The target is a bacterial DUF503-containing protein, with this sequence: MGMVIGFGTISLRLPENNTLKGKRKIIKSILGKMKNTFNVSAAEVDYNDVHRKAEIGFSMVGNETGHINSKMDKLINMVDDSGIAELIDTQIEIMHC

The starting nanobody, numbered sequentially like the target, is: QVQLVETGGGSVQAGDSLTLSCAASERLDSFNILGWYRQVPGKEREPVAALLVADDSANYADSVEGRFTISRDNAKNTMYLRMSSLKPEDTAVYYCAAIRFSRGKPALAYWGQGTQVTVSS

The predicted pose of the binder on its target:
């Protein structure tokens, strides 16, 4: 199996957050951890004006056969384990050529 | 119907630079991921670069990191791959691609027709 793009979305709930300023702070922290730990592109892609929800899109290019799923699983576990936000759903895909 | 058309391929020598363009029939910001792939005959198509549309951040294959740059110009509905310090192993057909997320369904991927890049030693 050759190189692939791994990508997906992570849907989050922020049940105790009451402001967009508070949401931006939380999401910035999560995005920073994703980017610093996994060297991925990540950004909020939906619910930008909704203070209790966020959808984060991400992508990574893999030069290593077969390891992209493990990196994506670890990334999702880090977000889930952070305790900063409630993980609602994930949609993960690998694009093979 | 989404159409992507690559241009800018050609023959160059090792160490040269080349910029590929990919014109889209739809607004680029209607997609979630833009990318460039390449294929050497007899091998699987491999990703070279991906751009997350939401923040224009890019990710690259290790073999091209530091040499290639993906970018876009929304006004022209065009994405680019600027390739510098080209090596013979960069010889391939290059394809642009666009990916649109679908909640609860597989993402939709759209491909260009490809443009040949040949790098002579």
């Amino acid at each position: 199996m050759g190189m692939v793009i791994g990508f997906g979305t992570i849907s989050l709930r922020l049940p105790e957050n009451n402001t967009l300023k508070g949401k931006r702070k939380i999401i910035k922290s999560i995005l920073g951890k994703m980017k610093n730990t996994f060297n991925v592109s990540a950004a909020e892609v939906d619910y930008n004006d909704v203070h209790r929800k966020a959808e984060i899109g991400f992508s990574m290019v893999g030069n290593e056969t077969g390891h992209i799923n493990s990196k994506m699983d670890k990334l999702i576990n880090m977000v889930d384990d952070s305790g900063i936000a409630e993980l609602i759903d994930t949609q993960i895909e690998i694009m093979h050529c | 119907q989404v159409q992507l058309v690559e241009t800018g391929g050609g023959s160059v020598q090792a160490g040269d630079s080349l910029t590929l363009s990919c014109a889209a029939s739809e607004r680029l910001d209607s997609f979630n991921i833009l990318g460039w792939y390449r294929q050497v005959p007899g091998k699987e198509r491999e990703p070279v670069a991906a751009l997350l549309v939401a923040d224009d951040s890019a990710n690259y294959a290790d073999s091209v990191e530091g040499r290639f740059t993906i970018s876009r110009d929304n006004a022209k509905n065009t994405m680019y791959l600027r390739m510098s310090s080209l090596k013979p192993e960069d010889t391939a057909v290059y394809y642009c691609a666009a990916i649109r997320f679908s909640r609860g369904k597989p993402a939709l991927a759209y491909w260009g027709q490809g443009t040949q890049v040949t790098v002579s030693s």

Every structure and outcome here is a model's prediction, not an experimental measurement.

## Step 1: R103L

The R103L variant has lower predicted affinity than its parent, the best design so far. In the binder's CDR3 loop, R103 forms a salt bridge with target E55. Leucine has no charge to offer that partner, which probably explains why the model can no longer place the binder reliably. Arginine stays.

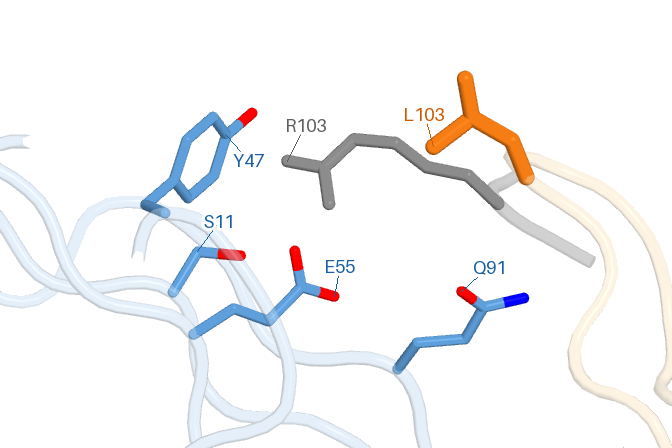
R103L near target Y47, E55 and Q91, with the old side chain in gray, the new one in orange and the target in blue. In every panel, a dashed line is a polar contact in that particular model; only those that persist from model to model count as bonds in the text.

## Step 2: N59F

With N59F in place, predicted binding falls. The binder's N59, in CDR2, hydrogen-bonds to the backbone of target N39 and V61 and packs against M60 and V61. A phenyl ring is bulkier and cannot make those bonds. The variant's position on the target is uncertain, and the change is dropped.

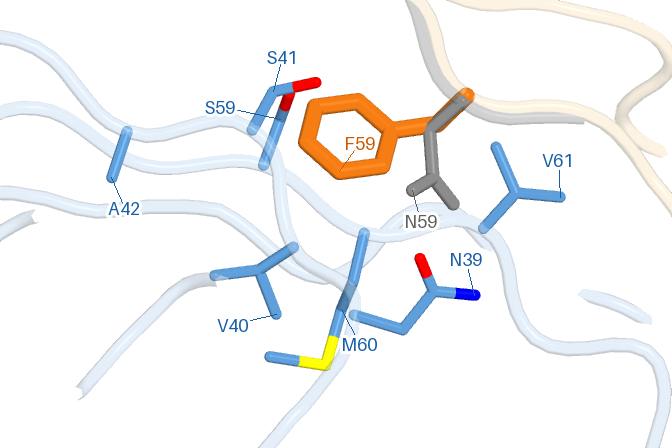
N59F, laid onto the parent's pose, near target N39, M60 and V61.

## Step 3: A58T

In terms of predicted binding, A58T is a setback. This CDR2 alanine only grazes target S41, yet threonine leaves the model unsure of the complex. So slight a contact does not explain the loss, though a branched side chain might disturb the loop. Alanine remains.

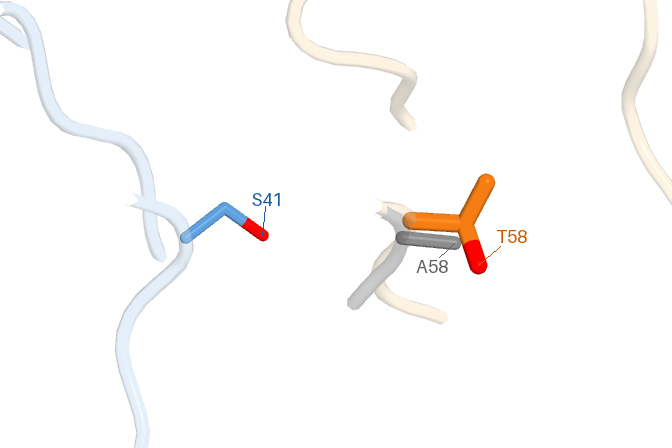
A58T near target S41.

## Step 4: F101L

With F101L applied, binding is expected to weaken. The binder's F101, in CDR3, rests on F7 and T9 of a target strand. Leucine is also hydrophobic but yields no dependable pose, suggesting that this patch prefers a broad aromatic face. The parent is kept.

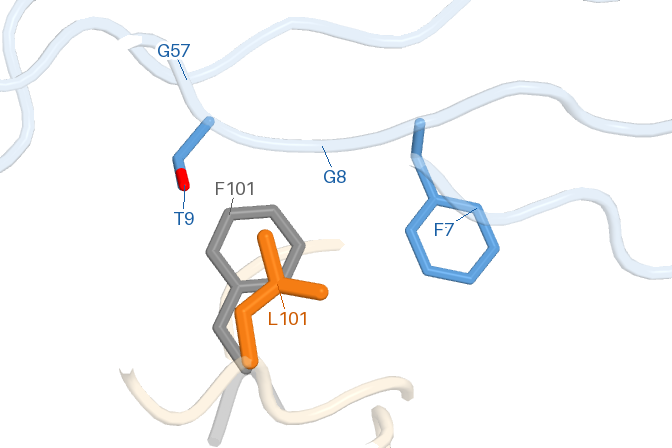
F101L near target F7 and T9.

## Step 5: N59Y

The N59Y variant is predicted to bind less tightly than the parent. Tyrosine can hydrogen-bond, but its hydroxyl sits at the far end of a ring, probably poorly placed to replace asparagine's bonds to the target backbone. As with phenylalanine, no clear pose emerges, and N59 stays.

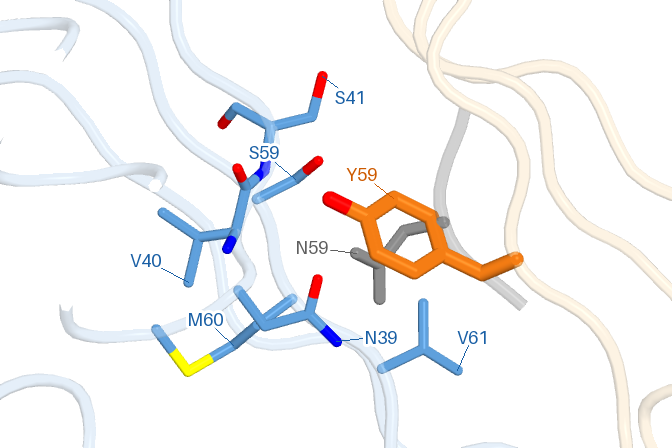
N59Y near target N39, M60 and V61.

## Step 6: S102D

With S102D in place, predicted binding stays about level. The binder's S102, in CDR3, hydrogen-bonds to target Q91 through its backbone, while aspartate makes no lasting contact. That bond seems to matter little on its own. With nothing gained, the parent stands.

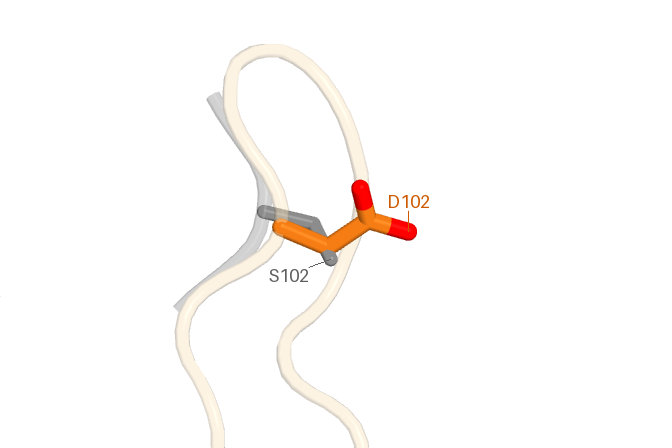
S102D, with no target residue close enough to draw.

## Step 7: S102R

For predicted binding, S102R is an improvement over the parent. Arginine merely brushes target Q91, where serine had a backbone bond, and binder A61 loses its packing on target M3. These contacts do not explain the gain. Since aspartate brought no benefit, the positive charge may help, perhaps through longer-range attraction to acidic target residues. S102R is carried forward.

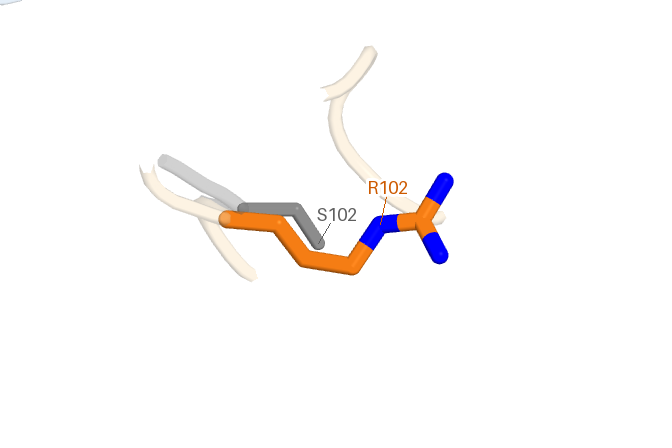
S102R, with no target residue near enough to show.

## Step 8: A97T

With A97T applied, modelled binding strengthens. At the base of the binder's CDR3, both alanine and threonine pack against target M95, and the larger threonine may fit the methionine more snugly. The gain comes even though binder R103 loses a hydrogen bond to target Y47 and binder W111 loses its packing on target C97. A97T joins S102R in the parent.

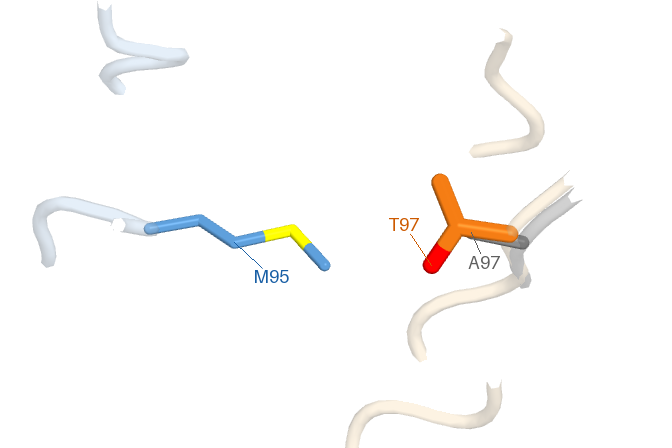
A97T beside target M95.

## Step 9: A107S

The A107S variant has higher predicted affinity than the parent. The binder's A107, in CDR3, packs on target F7 and bonds to target E93 through its backbone. Serine keeps both interactions and adds a side-chain hydrogen bond to E93. The gain plausibly comes from giving that carboxylate a donor with very little added bulk. The new parent is S102R/A97T/A107S.

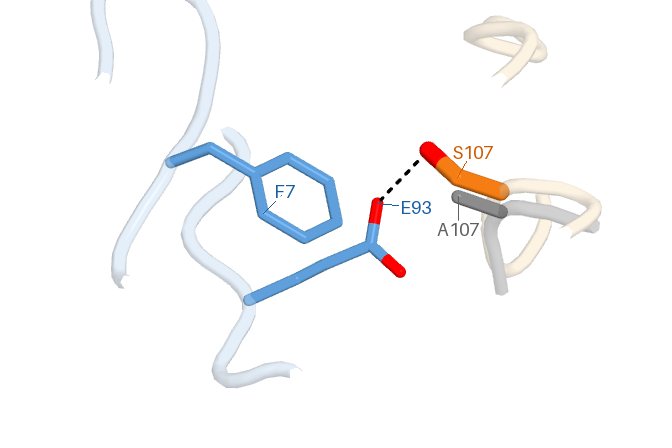
A107S beside target F7 and E93.

## Step 10: L51Y

With L51Y in place, expected binding is about unchanged. Neither side chain at this CDR2 position touches the target consistently, but the neighbors shift. Binder D55 gains packing and a hydrogen bond with target A42, and binder S57 gains a backbone bond to target S41.

Meanwhile, binder L52 loses target A43 and G57, and binder N59 loses its bond to target V61. The trades appear to cancel, and the change is not kept.

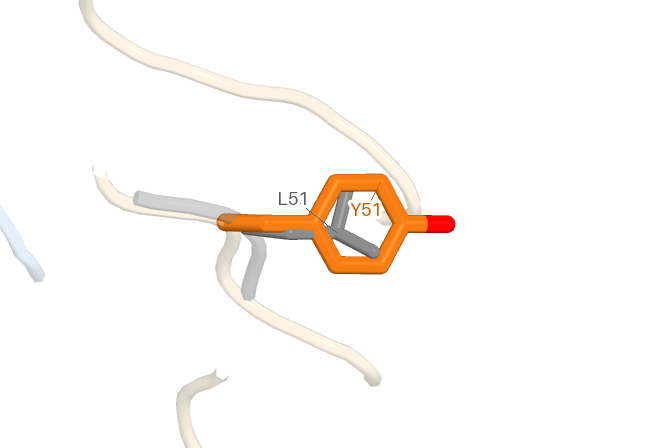
L51Y, with no target residue close enough to draw.

## Step 11: N59L

In terms of predicted binding, N59L is a large step backward. Leucine packs on target S41, M60 and V61 but gives up asparagine's bond to the V61 backbone. Elsewhere, binder I33 loses target S59, binder P47 loses target V61, and binder Y37 loses its bond to the target M95 backbone.

Leucine is much closer to asparagine in size than either ring was, so the common problem is probably the missing amide. The parent keeps N59.

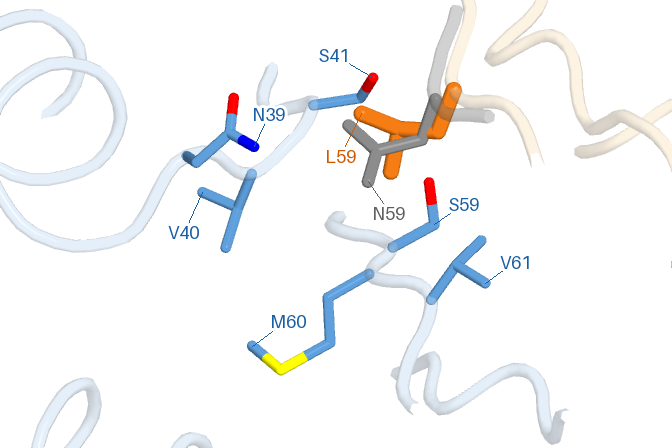
N59L near target S41, M60 and V61.

## Step 12: I33W

With I33W applied, binding is predicted to drop sharply. The binder's I33, in CDR1, sits against F7 and S59 on the target's strands. Tryptophan is probably too large for that space, and the model finds no convincing arrangement for the pair. Isoleucine stays.

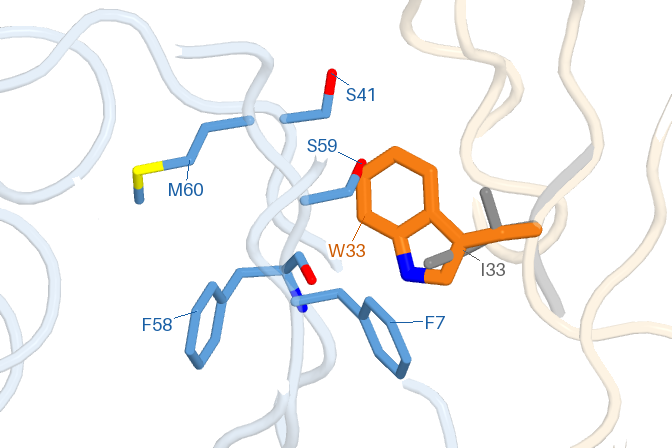
I33W, laid onto the parent's pose, near target F7 and S59.

## Step 13: L52T

The L52T variant has far lower computed affinity than the parent. In CDR2, L52 covers a patch of small target residues: S41, A42, A43 and G57. Threonine is shorter and more polar, so it likely cannot fill the space they leave. The pose becomes unreliable, and the change is discarded.

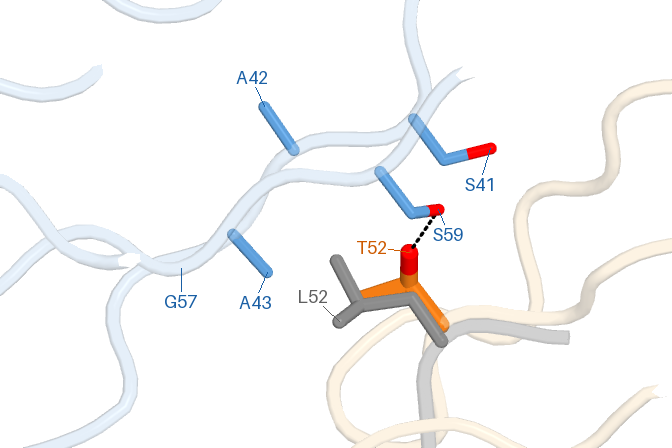
L52T near target S41, A42, A43 and G57.

## Step 14: A50Y

With A50Y in place, predicted binding falls steeply. The binder's A50, in CDR2, packs against target I5. If a methyl group already reaches the target, there is probably little room for a tyrosine ring. The variant has no well-defined placement and is set aside.

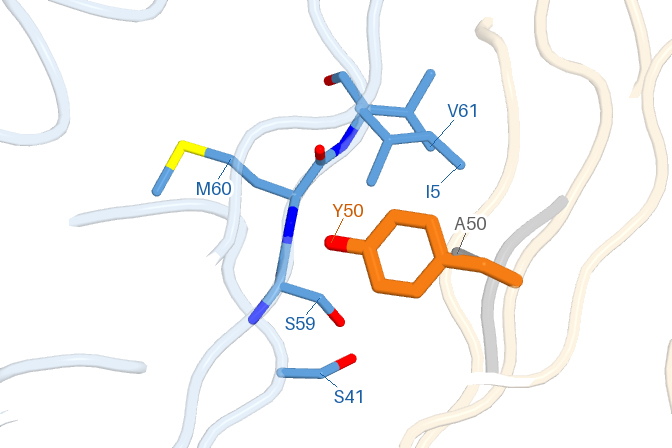
A50Y, laid onto the parent's pose, near target I5, S59 and V61.

## Step 15: K105Q

For predicted binding, K105Q is a loss relative to the parent. Both residues at this CDR3 position bond to target Q91 through the backbone, and binder N59 even gains a hydrogen bond to target S41 and packing on target V61. The contacts do not account for the decline. Removing a positive charge may be responsible, which would fit the pattern at binder position 102. Lysine is retained.

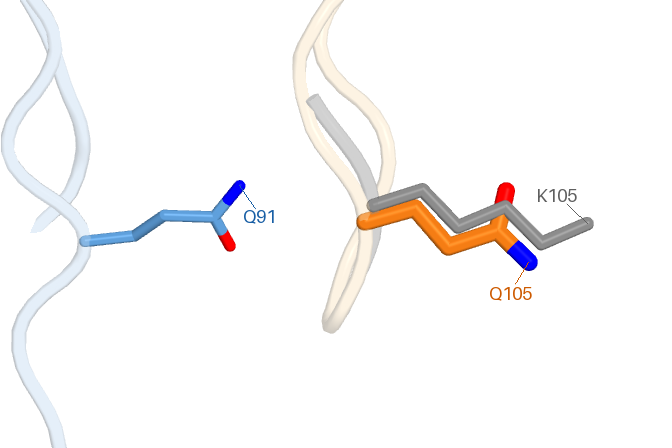
K105Q near target Q91.

## Step 16: A50S

With A50S applied, modelled binding is reduced. Alanine's packing on target I5 gives way to only glancing contact with target I5, S59 and V61. A hydroxyl probably suits this largely nonpolar spot poorly. Together with the tyrosine result, this suggests a need for something both small and hydrophobic, so A50 stays.

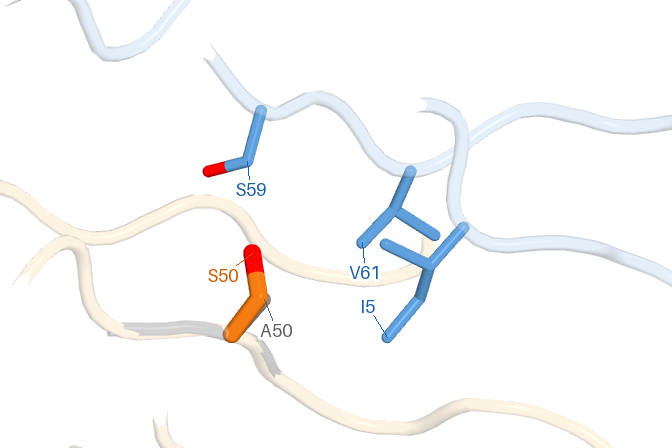
A50S near target I5, S59 and V61.

## What the predictions favor

The best design overall is A97T/S102R/A107S, with a confidently modelled interface and far stronger predicted binding than the start: QVQLVETGGGSVQAGDSLTLSCAASERLDSFNILGWYRQVPGKEREPVAALLVADDSANYADSVEGRFTISRDNAKNTMYLRMSSLKPEDTAVYYCTAIRFRRGKPSLAYWGQGTQVTVSS

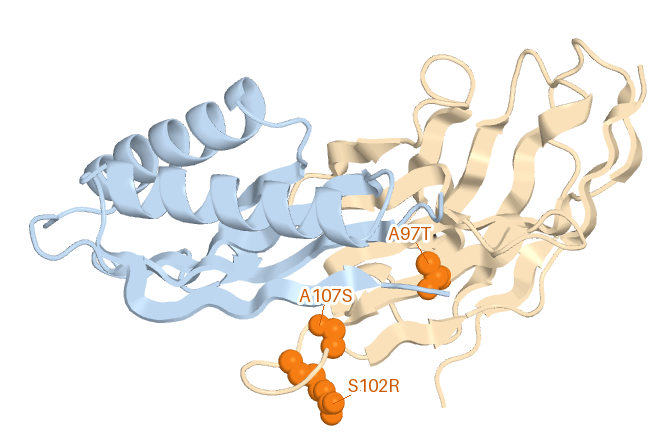
The final complex, with the target in pale blue, the binder in pale orange and the side chains of A97T/S102R/A107S as orange spheres.

The predictions favor closely fitted hydrophobic side chains across the target's strands: binder A50 on target I5, I33 on F7 and S59, aromatic F101 on F7 and T9, and L52 over S41 to A43 and G57. Target M95 takes packing from binder T97 and I99, along with framework Y37 and W111. Framework P47 also packs on the target's N-terminal residues, though these framework positions are untested.

Polar sites call for matched partners: the amide of binder N59 for the target V61 backbone, the small hydroxyl of S107 for E93, and R103 for acidic D46 and E55. Binder D55, also untested, pairs with target K35. Positive side chains are favored at binder positions 102 and 105, although their contacts with target Q91 run through the backbone.

The changes to avoid in the binder are large rings at 33 and 50, a hydroxyl at 50, smaller side chains at 52 and 101, threonine at 58, hydrophobic or aromatic replacements for N59, and loss of charge at 103 or 105.